# Designing a Minibinder Against a Bacterial Pre-16S rRNA Nuclease

The target is a putative pre-16S rRNA nuclease from bacteria, a family linked to trimming the precursor of ribosomal RNA. The sequence used here may be one domain of it.

Target sequence: MQRILALDFGEKRIGVAVSDPLNIIAQSVGTIERKGIKNDLKKIQDLAQEYNACRLVVGLPLNMDGTEGKSANLVIAFVNEIKKEIQIEVEMIDERLTTAQGERILLEADVSRKKRRKNLDKIAAQLILQNYLDLHVQKDRT

The site mixes two kinds of surface. Strand and loop residues Leu22, Ile24, Ile25 and Val29 offer greasy patches, while the surrounding helices and loops carry charge: Glu50, Glu108, Asp110 and Asp134 are negative, Lys115 and Lys122 positive.

The binder is an 82-residue minibinder that meets this site mainly through its strands 2 to 5 and the loop after strand 5.

Starting binder: EREYVIVEIRGRRYKLYATKRFRRGGVDFVAYKYEDDNIVIVAAVYEHDGEYFVALQKFYDDDDDDDNYVDPKDVRLLEVKR

The two are predicted to dock like this:
Amino acid sequence: MQRILALDFGEKRIGVAVSDPLNIIAQSVGTIERKGIKNDLKKIQDLAQEYNACRLVVGLPLNMDGTEGKSANLVIAFVNEIKKEIQIEVEMIDERLTTAQGERILLEADVSRKKRRKNLDKIAAQLILQNYLDLHVQKDRT
Amino acid sequence: EREYVIVEIRGRRYKLYATKRFRRGGVDFVAYKYEDDNIVIVAAVYEHDGEYFVALQKFYDDDDDDDNYVDPKDVRLLEVKR
């Protein structure tokens, strides 16, 4: 089954997550060190090929009031470059909701409040992807 | 004895014990956990076509800097004890 990749854009690094073979569980993969648009696009393309990905999910860092700030506009511009250079479906996901989901996951691991905040920064791409998978690929009633 | 799995992550072996069962996307999983003073690991394990698969849900190292990311290709399921 083709997988789904997720990206969390930062100024210096791009966080990366990939779905499991059944597209149910998000897994954090690592980071791309940003070295310019051509380098970054090549790394993304290589990862998409390596995991046989059919879809790329990108976090959109909107302002809390829902407006597009500088960070959101930079991501949108980069997504446009991805669409030009890489043959893959791209979807942007609002990042404002992922913090609460991440805290729930970290609470299951019995991690202190301070450590939970530290770890949320390191699993952002995984949270983006898990949210996408839960809402768009699978529907499971408890 | 308790259900466990042995998982190799970046060349190091961990023994994870079952904590819960859950169903997601029509698939039955067992969540396994390892925890010490510095490291927390949660892995979801499922069976598909007679083979076991592992999805690393969480890898946290309290003293980590850049190494909390684990490439799924560096995760190997070595043993399943049901």

Structures and outcomes alike are computed, not measured: the effects described here are plausible model predictions that no experiment has confirmed. Each variant is built on the running best and compared with it.

## 1. Ile39→Met

Ile39, on strand 4 of the binder, has no lasting contact with the target. The mutation swaps it for a longer, more flexible greasy side chain.

The variant outperforms the starting design in silico and becomes the running best. Met39 itself only grazes target Lys115, but the whole pose shifts. Binder Lys33 now hydrogen-bonds to the backbone of Asp110, Val40 meets Lys115 and Val42 meets Ala109, while Arg24 leaves Ile24. The gain probably owes more to this shift than to Met39's own contact.

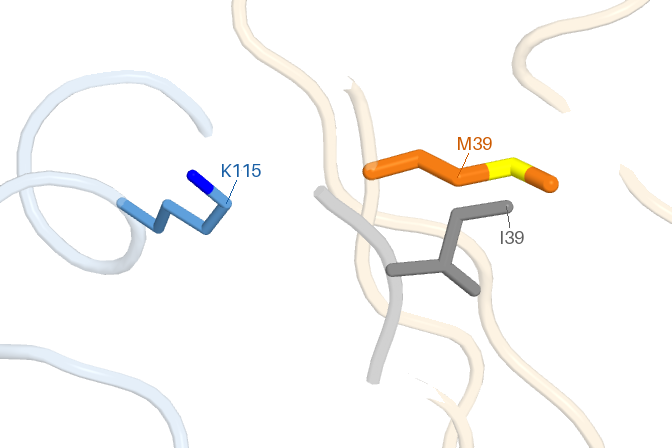
Ile39→Met beside target Lys115, with the old side chain in gray, the new one in orange and the target in blue. In every panel, a dashed line is a polar contact in that particular model; the discussion ignores those that don't recur across predictions.

## 2. Lys20→Arg / Ala55→Ile / Leu56→Val

Lys20, on strand 2, lies against target Glu108. On strand 5, Ala55 touches Ile25, and Leu56 hydrogen-bonds to Gln27 through its backbone.

Predicted affinity is higher, and all three mutations are carried forward. Arg20 forms a salt bridge with Asp110, Ile55 covers Asp20 and Gln27, and Val56 keeps the backbone bond. Arg24 also regains Ile24. The new salt bridge and the larger side chain at 55 may both help, but the trial cannot separate them.

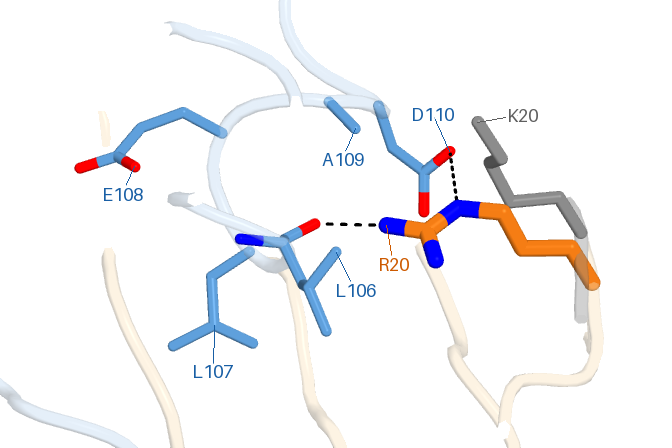
Lys20→Arg near target residues Glu108 and Asp110.

## 3. Phe59→Tyr

Phe59, on strand 5, sits against target Val111 and Asn119. Tyrosine keeps the ring and adds a hydroxyl.

The variant ranks level with the running best, which stays as it is. Tyr59 holds the same two neighbors, and Gln57 gains a hydrogen bond to the backbone of Ser28. The two side chains are similar in size and both aromatic, which probably explains the small effect.

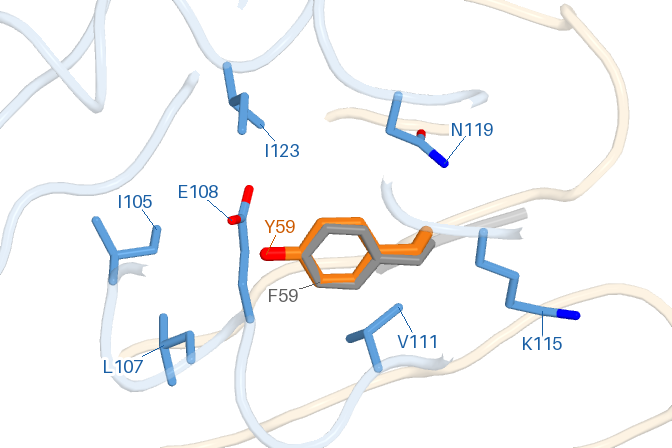
Phe59→Tyr near target residues Val111 and Asn119.

## 4. Tyr46→Gln / Phe53→Met / Phe59→Leu / Tyr69→Met

Four aromatic residues change at once. Tyr46 hydrogen-bonds to target Asp20 and covers Leu22; Phe53 rests on Pro21; Phe59 touches Val111 and Asn119; and Tyr69, in the loop, spans Ser28, Val29, Gly30 and Lys122.

Predicted binding is far weaker, and none of the four is kept. The model cannot place this variant reliably on the target, so its new contacts cannot be read. Losing so much aromatic surface together is a likely cause, though no single mutation can be blamed.

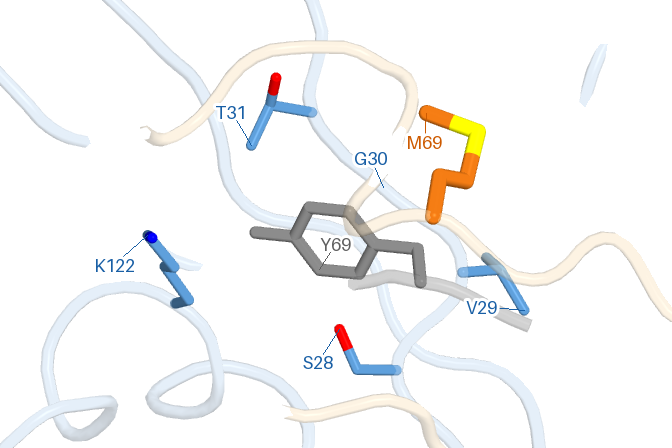
Tyr69→Met near target residues Ser28, Val29, Gly30 and Lys122.

## 5. Asp71→Thr

Asp71, in the binder's loop, hydrogen-bonds to target Tyr51 but sits close to Glu50, which is also negative.

This variant ranks higher and becomes the running best. Thr71 gives up the bond to Tyr51 and rests on Val29 instead. Nearby, Tyr69 reaches Thr31, and Pro72 trades Gln27 and Val29 for Val18. Removing a negative charge beside Glu50 probably relieves repulsion.

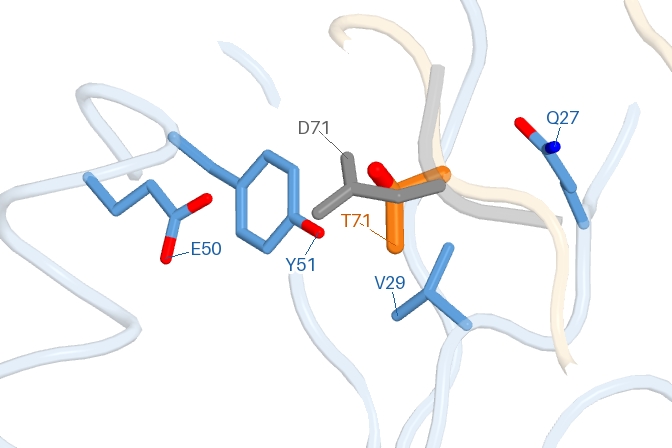
Asp71→Thr near target residues Val29, Glu50 and Tyr51.

## 6. Asp65→Pro

Asp65 lies in the same loop and has no lasting contact with the target in the running best.

The change makes almost no difference to the ranking, and Asp65 stays. Pro65 only brushes target Arg13, while Asn68 gains a backbone hydrogen bond to Lys122. With little contact to lose here, a near-neutral result is unsurprising.

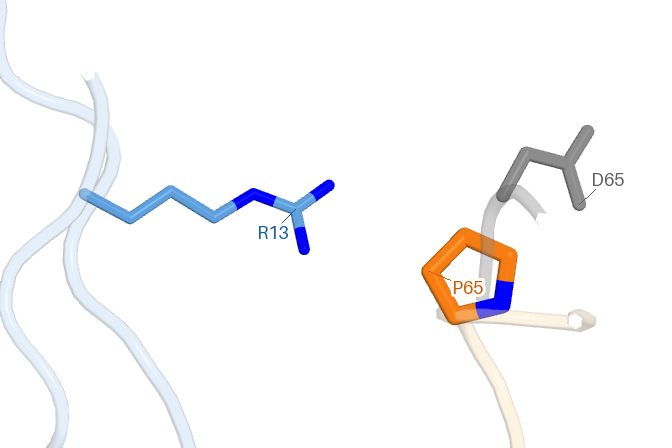
Asp65→Pro near target Arg13, with the old binder laid onto the new pose.

## 7. Tyr69→Gln

Tyr69 touches five target residues: Ser28, Val29, Gly30, Thr31 and Lys122. Glutamine is polar, smaller and has no ring.

The variant underperforms the running best in silico, so Tyr69 stays. Gln69 hydrogen-bonds to Ser28 and still touches Gly30, but its contacts with Val29, Thr31 and Lys122 are gone. One hydrogen bond probably does not repay the loss of the broad aromatic contact.

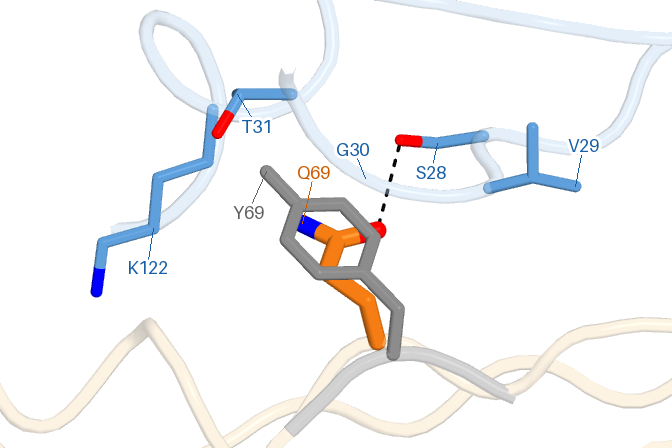
Tyr69→Gln near target residues Ser28, Val29, Gly30, Thr31 and Lys122.

## 8. Phe29→Arg

Phe29, on strand 3, covers target Ile24 and Ile25. Arginine puts a positive charge there.

Predicted affinity is far lower, and the mutation is dropped. Arg29 still touches Ile25 but loses Ile24, and Arg24 leaves Ile24 as well. Lys33 does gain a salt bridge with Asp110, which evidently does not compensate. A charged side chain is likely a poor match for two isoleucines.

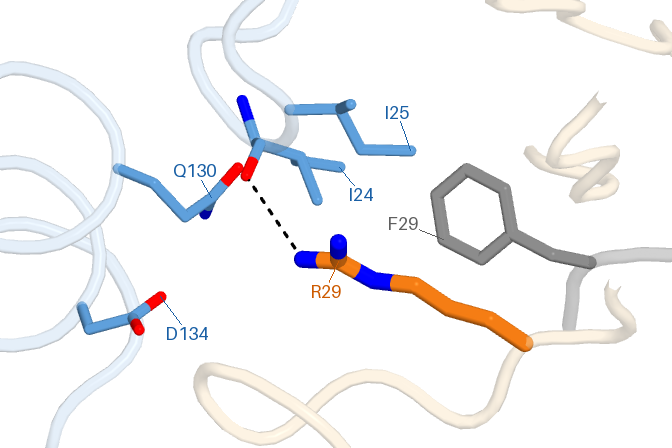
Phe29→Arg near target residues Ile24 and Ile25.

## 9. Tyr69→Arg

Position 69 changes again, this time from Tyr, with its same five neighbors, to a long, positively charged side chain.

The variant ranks far lower, and Tyr69 remains. Arg69 keeps Val29, Gly30 and Lys122, and hydrogen-bonds to the backbone of Lys122, but loses Ser28 and Thr31. Placing a positive charge beside Lys122 is a probable cost.

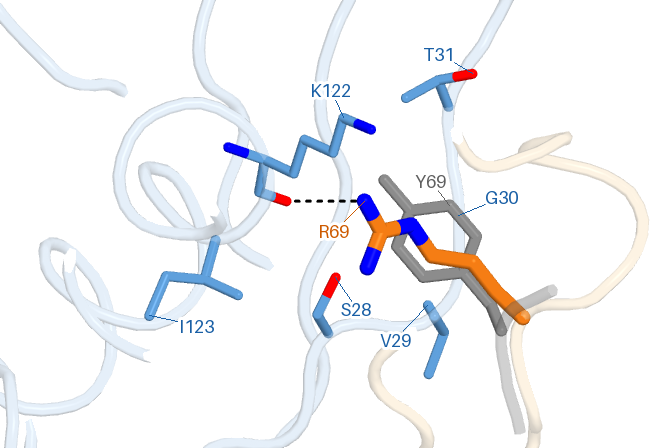
Tyr69→Arg near target residues Ser28, Val29, Gly30, Thr31 and Lys122.

## 10. Ile55→Leu / Val56→Phe / Asp67→Pro

Ile55 covers target Asp20 and Gln27, Val56 holds its backbone bond to Gln27, and Asp67, in the loop, has no lasting contact.

Predicted binding is much weaker, and all three mutations are discarded. Leu55 touches Ile25 and Gln27 but not Asp20, Phe56 keeps the backbone bond, and Pro67 still meets nothing. Farther away, Phe22 and Arg24 lose Leu106. The contacts at the mutated positions do not explain so large a drop.

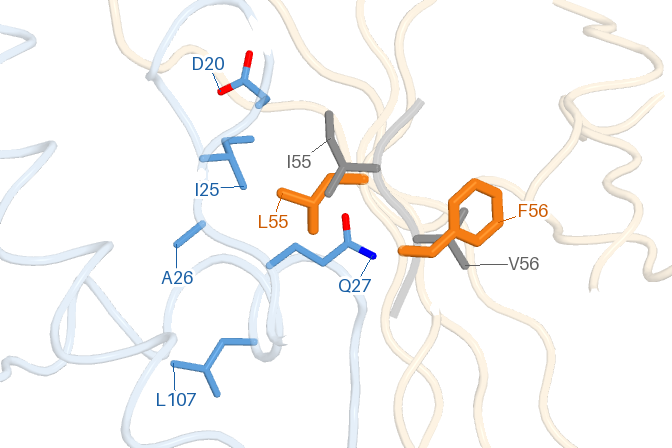
Ile55→Leu and Val56→Phe near target residues Asp20, Ile25 and Gln27.

## 11. Arg20→Lys / Tyr46→Ser / His48→Phe / Gln57→Ile

Arg20 forms a salt bridge with target Asp110 and hydrogen-bonds to the backbone of Leu106. Tyr46 bonds to Asp20 and covers Leu22, which His48 also touches. Gln57 hydrogen-bonds to Gln126.

The variant falls far below the running best, which is unchanged. The model finds no dependable placement for it, leaving no new contacts to interpret. The loss of hydrogen-bonding groups at 46 and 57 may contribute, but the four mutations cannot be untangled.

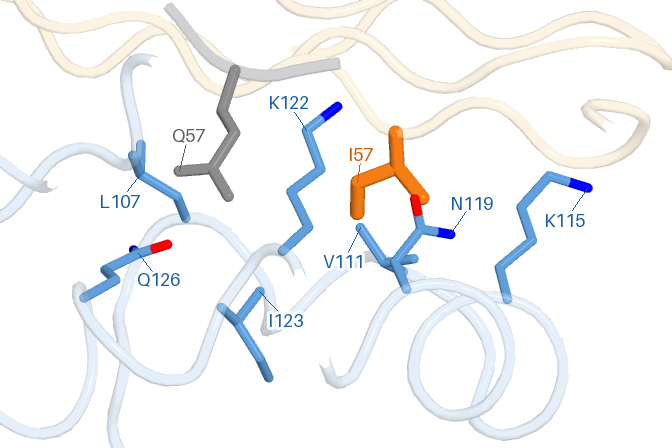
Gln57→Ile near target residues Asn119, Ile123 and Gln126, with the variant laid onto the earlier design's pose.

## 12. Phe59→Tyr

The mutation from the third trial returns on a newer background, where Phe59 touches target Glu108, Val111 and Asn119.

The result is again a near tie, and Phe59 stays for now. Tyr59 keeps Val111 and Asn119 and exchanges Glu108 for Leu106. Around it, Arg20 gains a hydrogen bond to the backbone of Glu108, while Phe22 and Arg24 lose Leu106. As before, the likeness of the two rings probably accounts for the small effect.

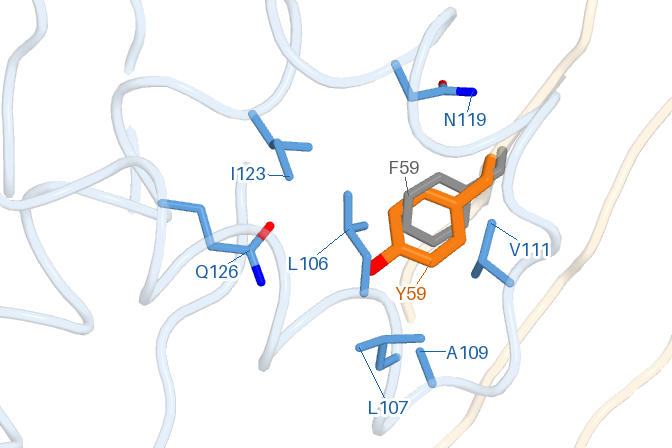
Phe59→Tyr near target residues Leu106, Val111 and Asn119.

## 13. Phe29→Trp / Lys33→Phe / Asp67→Tyr / Val70→Ser

Phe29 covers target Ile24 and Ile25. Lys33 touches Asp110 and hydrogen-bonds to its backbone. Asp67 has no lasting contact, and Val70 makes a backbone bond to Gln27.

Predicted affinity is far lower, and nothing is carried forward. Once more the predicted placement is too uncertain to read contacts from. Losing the positive charge of Lys33 near Asp110 may hurt, but the other mutations could matter as much.

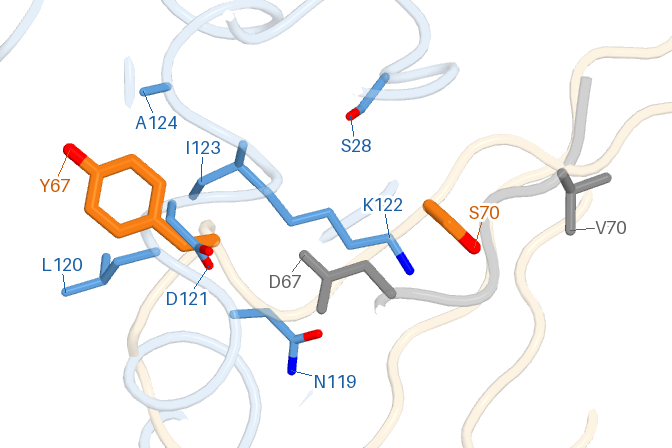
Asp67→Tyr and Val70→Ser near target residues Ser28, Lys122 and Ile123, with the variant laid onto the earlier design's pose.

## 14. Glu35→Val / Ala44→Leu / Phe59→Gln / Tyr60→Glu

Glu35 only skims target Lys115, and Ala44 only skims Ile25 and Leu107. Phe59 touches Glu108, Val111 and Asn119, and Tyr60 makes a backbone bond to Asn119.

The variant ranks about even with the running best, so none of the four is adopted. Leu44 settles on Ile25, but Gln59 keeps only Val111, and Val35 and Glu60 have no lasting contact. Asp63 gains a salt bridge with Lys122, while Thr19 loses Asp110. Gains and losses may simply offset each other.

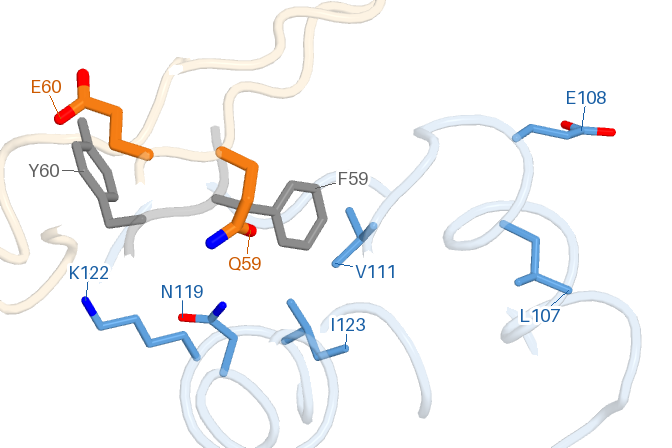
Phe59→Gln and Tyr60→Glu near target residues Val111, Asn119 and Lys122.

## 15. Val40→Ala / Ala44→Leu / Phe59→Tyr / Asn68→Asp

Val40 touches target Lys115, Ala44 skims Ile25 and Leu107, Phe59 meets Glu108, Val111 and Asn119, and Asn68 has no lasting contact.

The variant outperforms the running best in silico and replaces it, with all four mutations kept. Ala40 still touches Lys115, Leu44 reaches Ile25 and Ala109, Tyr59 meets Val111, Lys115 and Asn119, and Asp68 makes a backbone bond to Lys122. Phe22 moves from Leu106 to Ile105 and Glu108. Phe59→Tyr alone is neutral twice, so the gain probably comes from the other mutations or from the combination.

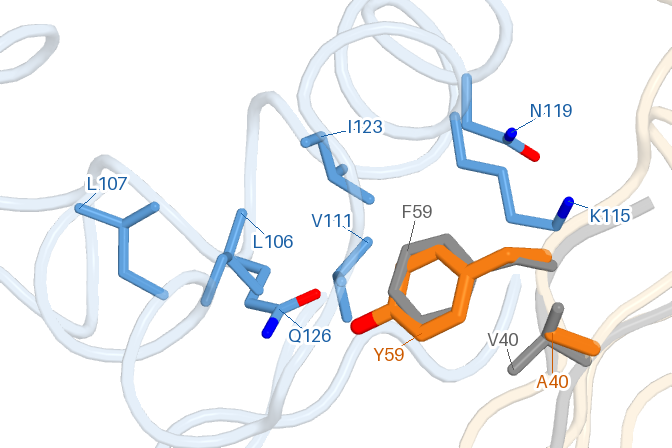
Val40→Ala and Phe59→Tyr near target residues Val111, Lys115 and Asn119.

## 16. Gln57→Tyr / Tyr60→Ser / Pro72→Gln

Gln57 hydrogen-bonds to target Gln126 and to the backbone of Ser28. Tyr60 makes a backbone bond to Asn119, and Pro72 rests on Val18 and Tyr51.

Predicted binding is far weaker, and the three mutations are rejected. Tyr57 now bonds to the backbone of Ala26 and touches Gln27 and Gln126; Ser60 and Gln72 make only glancing contacts. Phe22 also loses Ile105, and Ala31 loses Ala109. The bulk of Tyr57 may disturb the fit, but its share of the drop is unknown.

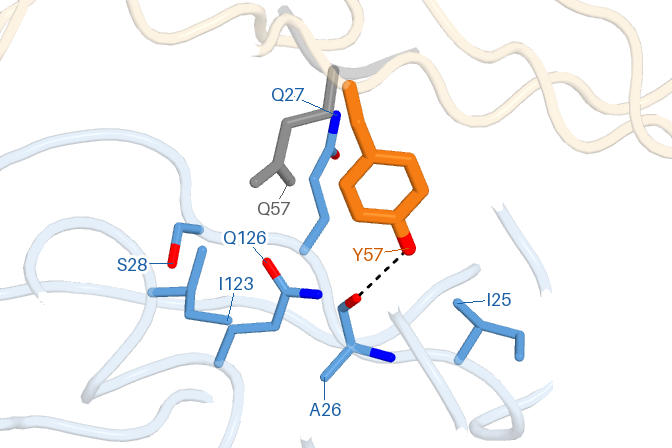
Gln57→Tyr near target residues Ala26, Gln27, Ser28 and Gln126.

## 17. Phe22→Tyr / Gln57→Met / Lys73→Leu

Phe22, on strand 2, touches target Ile105 and Glu108. Gln57 has the same two hydrogen bonds as before, and Lys73, in the loop, forms a salt bridge with Glu50.

The variant ranks lower, and the running best stands. Tyr22 only skims Ile25 and Glu108, Met57 touches Gln27, and Leu73 lies against Glu50 and Tyr51. Glu35 gains a hydrogen bond to Ser112. Trading hydrogen bonds and a salt bridge for greasy contacts is a plausible reason for the decline.

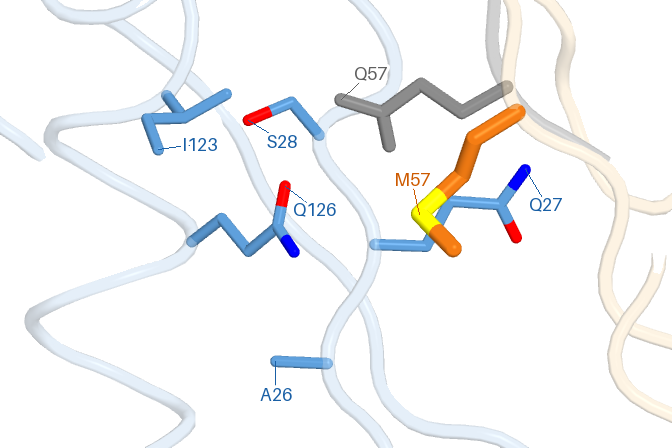
Gln57→Met near target residues Gln27, Ser28 and Gln126.

## The best design

The overall best is the variant from trial 15, which is predicted to bind far better than the starting design. It carries Lys20→Arg, Ile39→Met, Val40→Ala, Ala44→Leu, Ala55→Ile, Leu56→Val, Phe59→Tyr, Asn68→Asp and Asp71→Thr.

Final binder: EREYVIVEIRGRRYKLYATRRFRRGGVDFVAYKYEDDNMAIVALVYEHDGEYFVIVQKYYDDDDDDDDYVTPKDVRLLEVKR

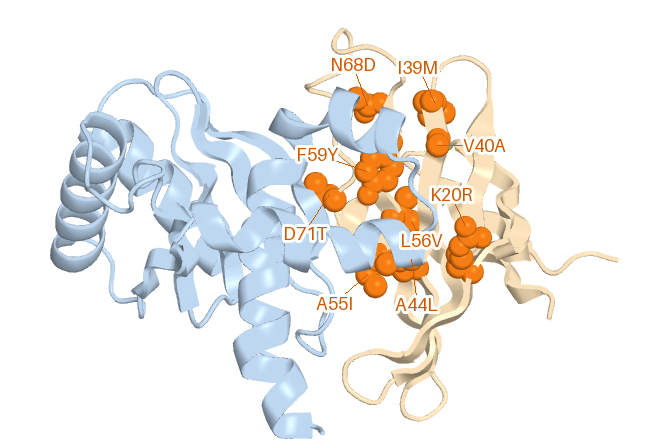
The whole final complex, with the target in pale blue, the binder in pale orange and the side chains that differ from the start as orange spheres.

## What this target wants from a binder

The predictions favor an aromatic residue at binder position 69, where Tyr spans Ser28 to Thr31 and Lys122. Gln and Arg each rank lower there on their own. Position 29 favors Phe over Ile24 and Ile25; Arg alone is strongly disfavored, and Trp appears only in a losing combination.

Charge should complement the target. Arg20 and Lys33 suit Asp110, and Lys73 suits Glu50, although the evidence for each comes from combined mutations. The clearest charge lesson is at position 71, where replacing Asp with Thr near Glu50 helps by itself.

Position 57 seems to want the polar Gln, which bonds to Gln126 and the backbone of Ser28. Ile, Tyr and Met all appear there in lower-ranking variants, but always with other changes. Tyr46, which bonds to Asp20, carries the same caveat. Larger greasy side chains at 44 and 55 occur in improved combinations, so they are promising rather than proven.

Some positions are forgiving: Phe and Tyr are nearly interchangeable at 59, and 65 accepts Pro. What the predictions advise against is a positive charge at 29 or 69, a negative one beside Glu50, and replacing several interface residues at once, which often costs the pose and hides the cause.